A tryptophan sits on the strands of the bacterial small ribosomal subunit protein bS6, in a site it shares with aliphatic side chains, glutamates and arginines. This site was the target for a nanobody (VHH) that was mutated step by step, with each new design compared with the best one so far, called the working design. All structures were computed, and every change in binding is a prediction from the modelled interface rather than a measurement.

Target sequence: MAENGRHEYELVYILHPDMDEEGILALNERLGQIVQEQQGEVTTTELWGRRTLAYPIQKHFEGHYVLHRFLLPPEATGEIDRFLRLNENVLRHLMLRLDK

Starting nanobody, numbered sequentially along the chain: QVQLQESGGGLVQAGGSLRLSCAASGTDLRIFVAGWYRQAPGKERELVASIFTARGTKYADSVKGRFTISRDNAKNTVYLQMNSLKPEDTAVYYCAVSDDLEALLSGEFDYWGQGTQVTVSS

Computed backbone of the complex, before any changes:
């Protein structure tokens, strides 16, 4: 839902299977900080755990799945996208705007 | 190996409703994007709706407000509720899935069902 110039987004990302729990949590925290710095708010975090993929991503047959929902000004989505794209441990991500 | 079985198609009068089901076996669908496609004779397949989470959905403009995609992960099943059906909705409807998250937007799916016929008479 749009709220004070913010829209609701759902983000799923898949992390390198060799990341340990500490690394996953640190990445989740950093993403939350970026969302907050961009005048957003994380409303949901779900750790789906290590999952086997039907197709490999970058030669990996497994990955750690994380889901977030957050409120964010639409002009700031590029910053979230850039953070994930530049991180070597992020194999894939998808951001979807929920209030459309 | 992922296998998909559609059901729920049939003949219905304009203005009526149908509910399509797509049962999956051989995998846990939770991490898959699922979608429904349709193909009328002589036409290209077109994406009708796609879903990843209960709230992560996308619809073709032509069905928005009339069709609802949903999933039941406990039953490993994807549904398409079709209301206010029109003759233009007549097509073979296909269920499809992919574990490539981009499929939600691109509509490029890896595993397909055999299709179920929906015929809407005027």
């Amino acid at each position: 839902m749009a709220e004070n110039g913010r829209h609701e987004y759902e983000l799923v990302y898949i992390l390198h299977p060799d990341m340990d729990e500490e690394g996953i949590l640190a990445l989740n925290e950093r993403l939350g900080q970026i969302v907050q710095e961009q005048q957003g708010e994380v409303t949901t975090t779900e750790l789906w755990g290590r999952r086997t993929l039907a197709y490999p991503i970058q030669k990996h047959f497994e990955g750690h799945y994380v889901l977030h929902r957050f409120l964010l000004p639409p002009e700031a989505t590029g910053e979230i996208d850039r953070f994930l794209r530049l991180n070597e441990n992020v194999l894939r991500h998808l951001m979807l705007r929920l209030d459309k | 190996q992922v296998q998909l079985q559609e059901s729920g198609g049939g003949l219905v009068q304009a203005g009526g409703s149908l509910r399509l089901s797509c049962a999956a076996s051989g995998t846990d669908l939770r991490i898959f994007v699922a979608g429904w496609y349709r193909q009328a004779p002589g036409k290209e397949r077109e994406l009708v709706a796609s879903i990843f989470t209960a709230r992560g959905t996308k619809y073709a403009d032509s069905v928005k407000g009339r069709f609802t995609i949903s999933r039941d992960n406990a039953k490993n099943t994807v549904y398409l509720q079709m209301n206010s059906l029109k003759p233009e909705d007549t097509a073979v409807y296909y269920c499809a899935v992919s574990d490539d998250l981009e499929a939600l937007l691109s509509g490029e799916f890896d595993y397909w069902g055999q299709g179920t016929q929906v015929t809407v008479s005027s």

## Design 1: D28G, R30A, R55N, L101T

For the variant carrying D28G, R30A, R55N and L101T, the interface was predicted to bind worse. In the starting binder, D28 in CDR1 and R55 in CDR2 formed salt bridges with target R51 and E8, respectively. Binder R30 lay against target W48, and L101 in CDR3 covered target V12, I14 and L94. The variant could not be placed reliably, and with charged and hydrophobic contacts altered together, no single mutation could be blamed.

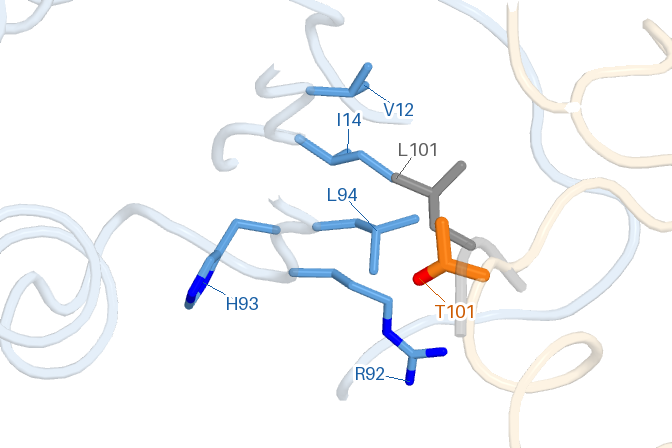
L101T beside target V12, I14 and L94, with the old side chain in gray, the new one in orange and target residues in blue. Here and below, any dashes link polar atoms that lie close in one sampled model; the text follows the consensus of the predictions, so the two can differ.

## Design 2: R30Y, R55P, L104N, Y111W

Once R30Y, R55P, L104N and Y111W were made, the predicted interaction was undermined, and no dependable pose emerged. Proline could not replace binder R55's salt bridge to target E8, and asparagine put a polar group where binder L104 had met target L94 and L96. Either might have contributed, as might the changes beside target W48 and Y55, which binder R30 and Y111 had touched.

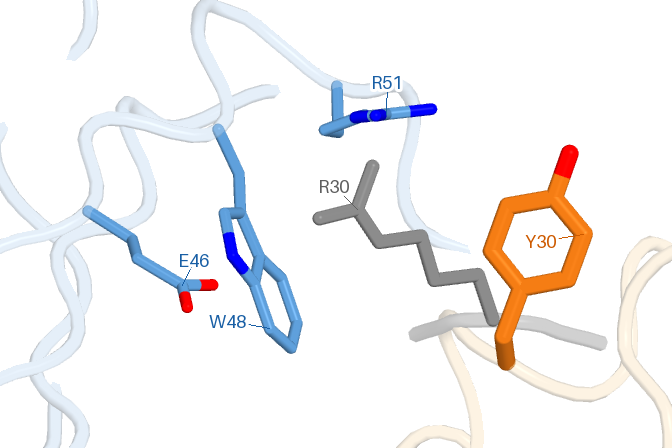
R30Y with target E46, W48 and R51.

## Design 3: D99E

The D99E mutation left predicted affinity about the same. Binder D99, in CDR3, had hydrogen bonded to the backbone of target Y55, whereas the longer glutamate rested against target A54. Binder Y111 also lost its contact with target Y55. Those contacts therefore seemed dispensable or replaceable, and the starting sequence remained the working design.

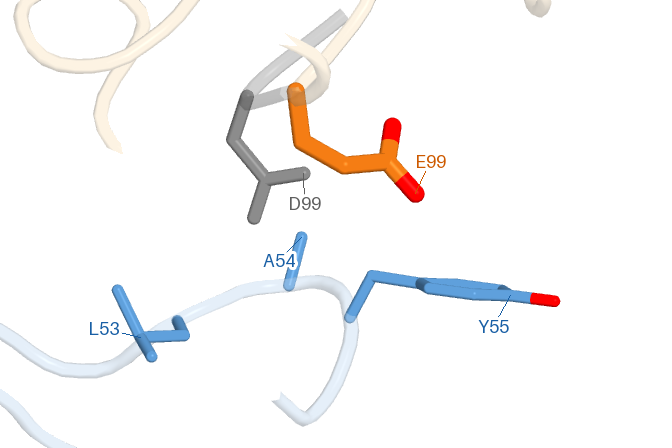
D99E with target L53, A54 and Y55.

## Design 4: F32V, R55E, D100Y, D110L

All told, the variant with F32V, R55E, D100Y and D110L was expected to bind more weakly. Its position on the target was uncertain. R55E put a negative charge where the binder had paired with target E8, and D100Y removed the charge that had paired with target R92. F32V shrank a side chain touching target A54, while binder D110 had made no steady contact. The disrupted charge pairs were plausible causes, though neither was tested alone.

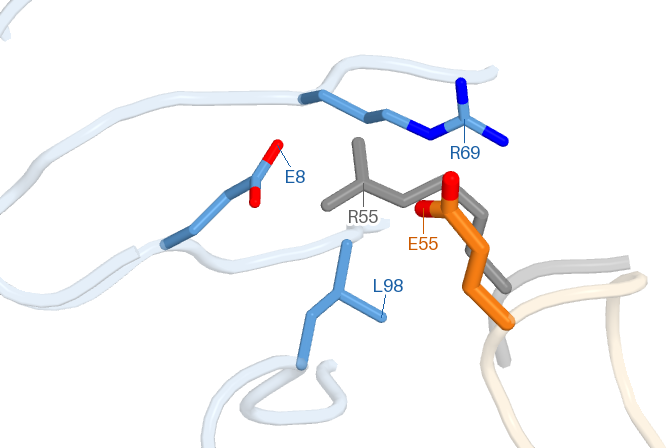
R55E with target E8, R69 and L98.

## Design 5: L101D

The predicted verdict on L101D was reduced binding. The binder's leucine had sat on the hydrophobic patch of target V12, I14 and L94, and with aspartate no reliable pose was found. Burying a carboxylate among such side chains strips away its water without supplying a partner, which probably explained the loss.

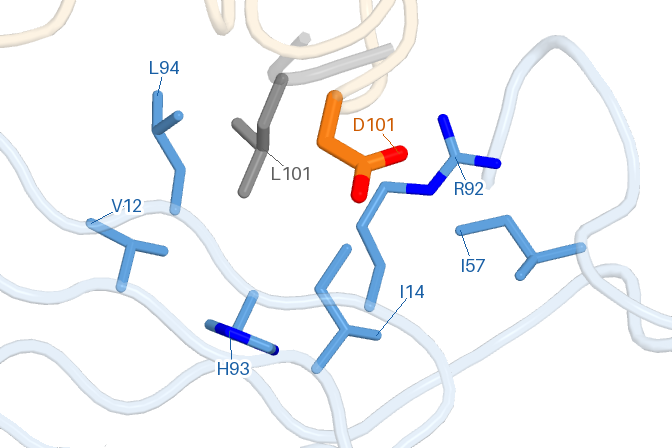
L101D with target V12, I14, R92 and L94.

## Design 6: R30Y

The binder was changed by R30Y alone, and the modelled result was impaired binding. Binder R30 had lain against target W48, though close to the like charge of target R51. Tyrosine removed that charge, yet the complex could not be modelled with confidence. Its rigid ring may have fitted poorly where a flexible chain had been.

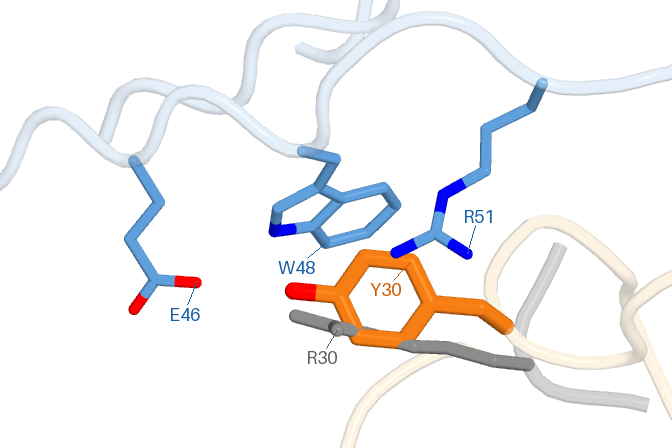
R30Y near target W48 and R51.

## Design 7: R30Q

For the R30Q variant, the interface was predicted to bind better. Glutamine kept the contact with target W48 and hydrogen bonded to target R51, so a likely repulsion became a favorable polar contact. Binder L101 also gained contact with target R92. Unlike tyrosine, glutamine was slim and flexible as well as neutral, which may have let it suit both neighbors. R30Q entered the working design.

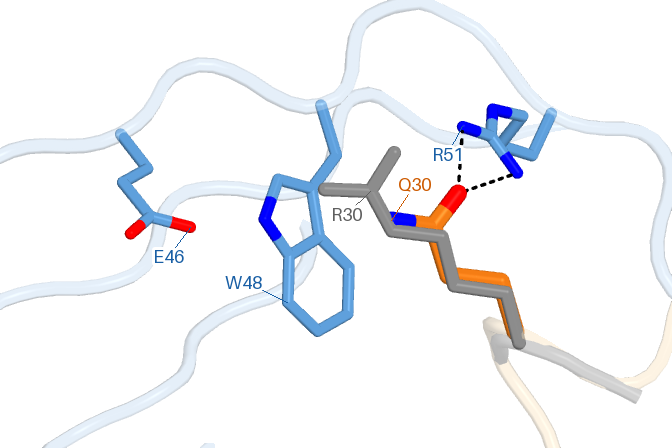
R30Q with target E46, W48 and R51.

## Design 8: L104M

Once L104M was made in CDR3, the computed interaction was strengthened. Methionine touched target L94 and L96 just as leucine had, and the new contacts appeared elsewhere in the loop: binder D99 with target L53, binder L101 with target H93, and binder E102 with target R92. The unbranched, flexible side chain may have allowed CDR3 to settle more closely. L104M was carried forward.

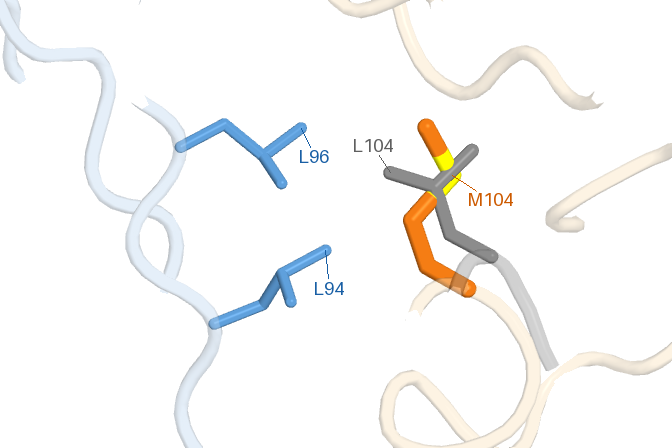
L104M with target L94 and L96.

## Design 9: G56S

The G56S mutation boosted predicted affinity. The CDR2 glycine had only grazed target E10, L96 and L98, whereas serine hydrogen bonded to E10, joining binder T53 at that carboxylate. Binder D100 also picked up contact with target Y55. A small hydroxyl side chain appeared to suit the space beside the glutamate, and G56S was kept.

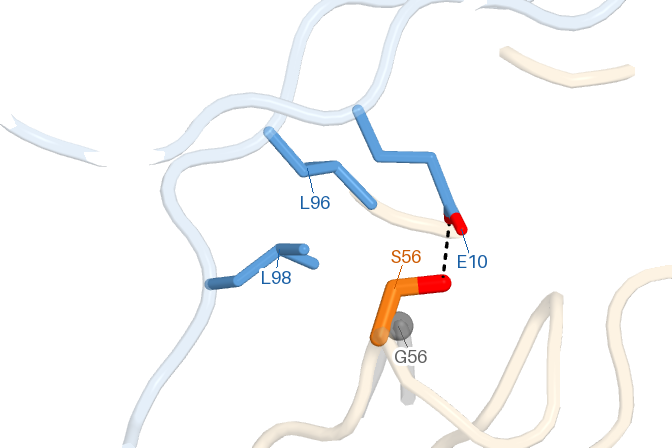
G56S with target E10, L96 and L98.

## Design 10: S56I

All told, the S56I variant was predicted to bind much more weakly. Isoleucine pressed against target E10 and L96 but could not supply serine's hydrogen bond. Binder M104 lost contact with target L96, and binder D99 and D100 with target Y55. Glycine had been tolerated without that bond, so the extra nonpolar bulk beside a charge was probably part of the problem.

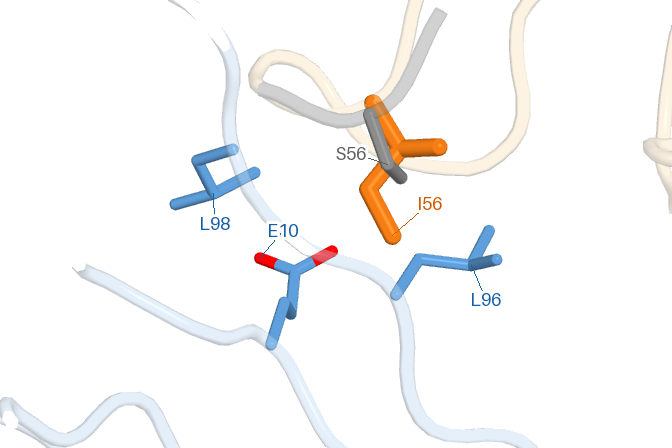
S56I with target E10, L96 and L98.

## Design 11: T53Y

The computed verdict on T53Y was greatly reduced binding. Binder T53, in CDR2, had hydrogen bonded to target E10 while nestling against both E10 and W48. With tyrosine there was no trustworthy pose. Tyrosine also has a hydroxyl, but carries it at the far end of a large ring that probably could not fit here.

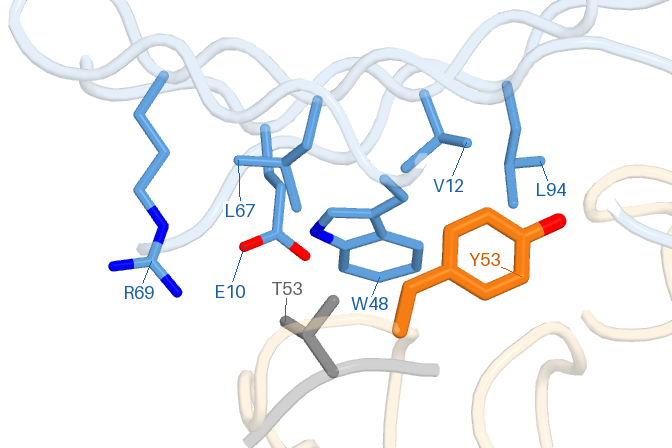
T53Y with target E10, V12, W48 and L67.

## Design 12: T53V

The binder was changed by T53V, and what followed was a severe predicted impairment, again without a reliable pose. Valine has nearly the shape of threonine, with a methyl in place of the hydroxyl, so size was an unlikely cause. Together with the tyrosine result, this suggested that the position needed a compact side chain able to hydrogen bond to target E10.

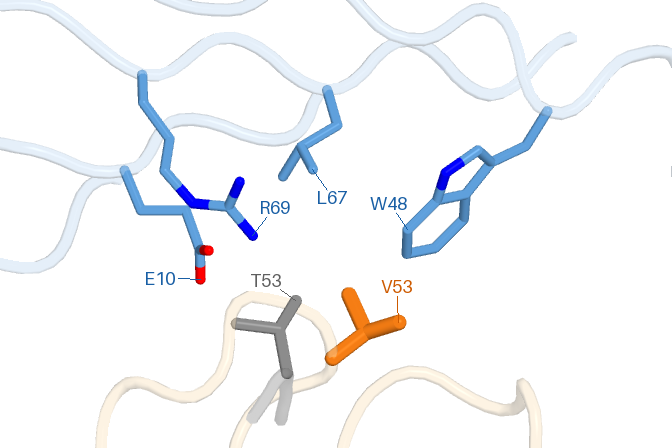
T53V with target E10, W48, L67 and R69.

## Design 13: L101A

For the L101A variant, the modelled interface bound far worse. Leucine had reached target V12, I14, R92 and L94, while alanine touched L94 and L96 in a shifted pose. Binder Q30 lost its contacts with target W48 and R51, and binder D99 lost target Y55. Since alanine introduced no charge, the leucine's hydrophobic bulk itself seemed to hold the binder in position.

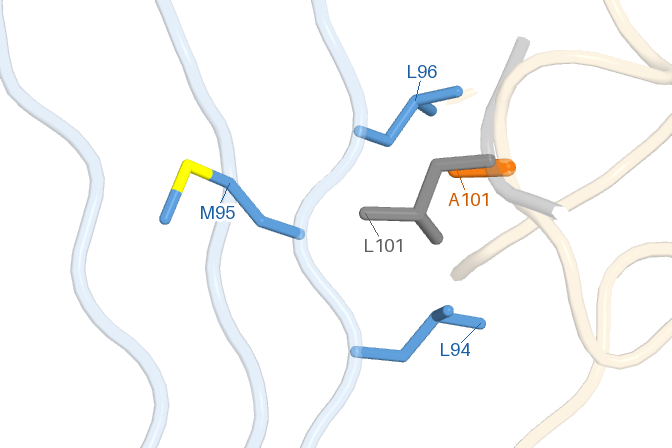
L101A with target L94, M95 and L96.

## Design 14: Q30R

Once Q30R restored the original arginine, the predicted interaction was weakened. The arginine kept contact with target W48 and formed a salt bridge with target E46, and binder D110 gained contact with target Y55. However, the hydrogen bond to target R51 gave way to two positive charges close together, which apparently outweighed those gains. The working design kept Q30.

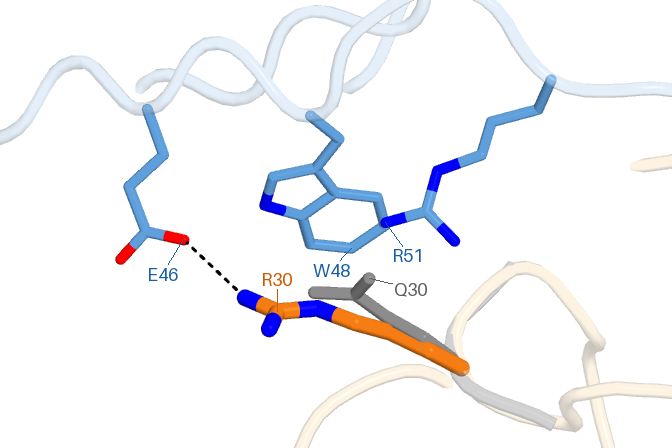
Q30R with target E46, W48 and R51.

## Design 15: F32M, A34S, F52L, D99G

Together, F32M, A34S, F52L and D99G raised predicted affinity. In CDR1, binder M32 rested on target A54, which F32 by then only brushed, and position 34 made no steady contact before or after. In CDR2, binder F52 had lain against target V12 and W48, while L52 only skimmed V12, L94 and L96. Binder G99 gave up the aspartate's backbone hydrogen bonds to target A54 and Y55 and its packing in that region, and binder Y111 lost contact with A54.

The contacts did not readily explain the gain, and no mutation could be credited individually. All four entered the working design.

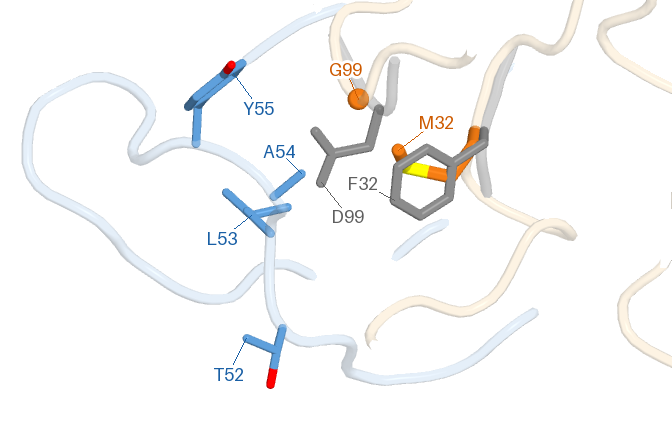
D99G and F32M with target L53, A54 and Y55.

## Design 16: Q30D, L101K, M104Y, D110N

All told, the variant with Q30D, L101K, M104Y and D110N was expected to bind far more weakly, and it had no dependable pose. L101K put a charge on the hydrophobic patch and near target R92, making it a likely contributor given the earlier results at this position. M104Y brought a large ring to target L94 and L96, and Q30D replaced the side chain that met target W48 and R51. Binder D110 had lacked a steady contact. The separate effects remained unknown.

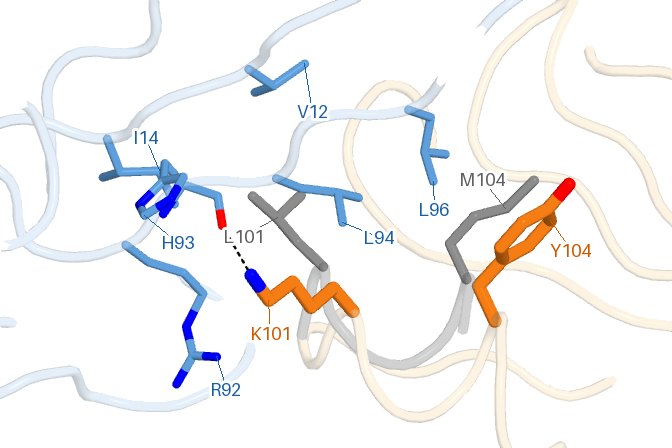
L101K and M104Y with target V12, I14, R92, L94 and L96.

## Design 17: L52G, S56W, G99L, L105I

The predicted verdict on L52G, S56W, G99L and L105I was sharply reduced binding. The variant could not be positioned with confidence. S56W replaced the hydroxyl bonded to target E10 with a bulky ring, echoing S56I. However, L105I also reshaped a contact with target L94, and L52G and G99L changed the size of lightly touching binder residues, so the cause was not isolated.

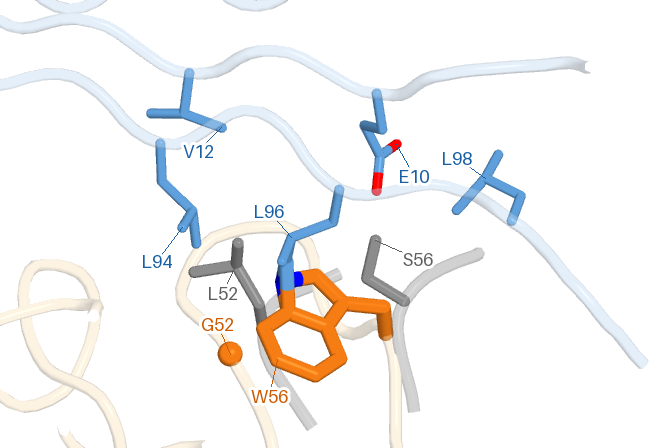
S56W and L52G with target E10, V12, L94 and L96.

## The best design and what the target favored

Design 15 was the best overall, with a confidently modelled interface and far better predicted binding than the start. It carried R30Q, F32M, A34S, F52L, G56S, D99G and L104M.

Final nanobody: QVQLQESGGGLVQAGGSLRLSCAASGTDLQIMVSGWYRQAPGKERELVASILTARSTKYADSVKGRFTISRDNAKNTVYLQMNSLKPEDTAVYYCAVSGDLEAMLSGEFDYWGQGTQVTVSS

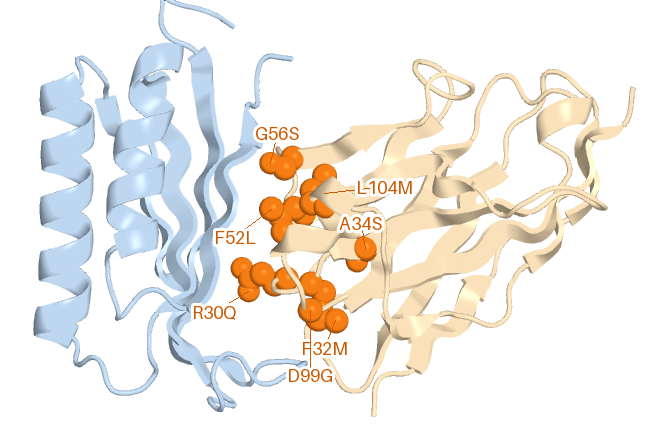
The whole final complex, with the target in pale blue, the binder in pale orange and side chains that differ from the start as orange spheres.

The predictions favored a hydrophobic CDR3 over the target's strands: leucine at binder position 101 on target V12, I14 and L94, and methionine at 104 on L94 and L96, with binder L105 alongside. At target E10 they favored small hydroxyl side chains, threonine at binder position 53 and serine at 56. Beside target W48 and R51, they preferred neutral, flexible glutamine at binder position 30.

The salt bridges from binder D28, R55 and D100 to target R51, E8 and R92, respectively, persisted in the best design, although none was tested alone. Binder position 99 was more forgiving, accepting glutamate and, in combination, glycine. The predictions argued against a charge or a much smaller side chain at binder position 101, bulk or loss of the hydroxyl at 53 and 56, and arginine or tyrosine at 30.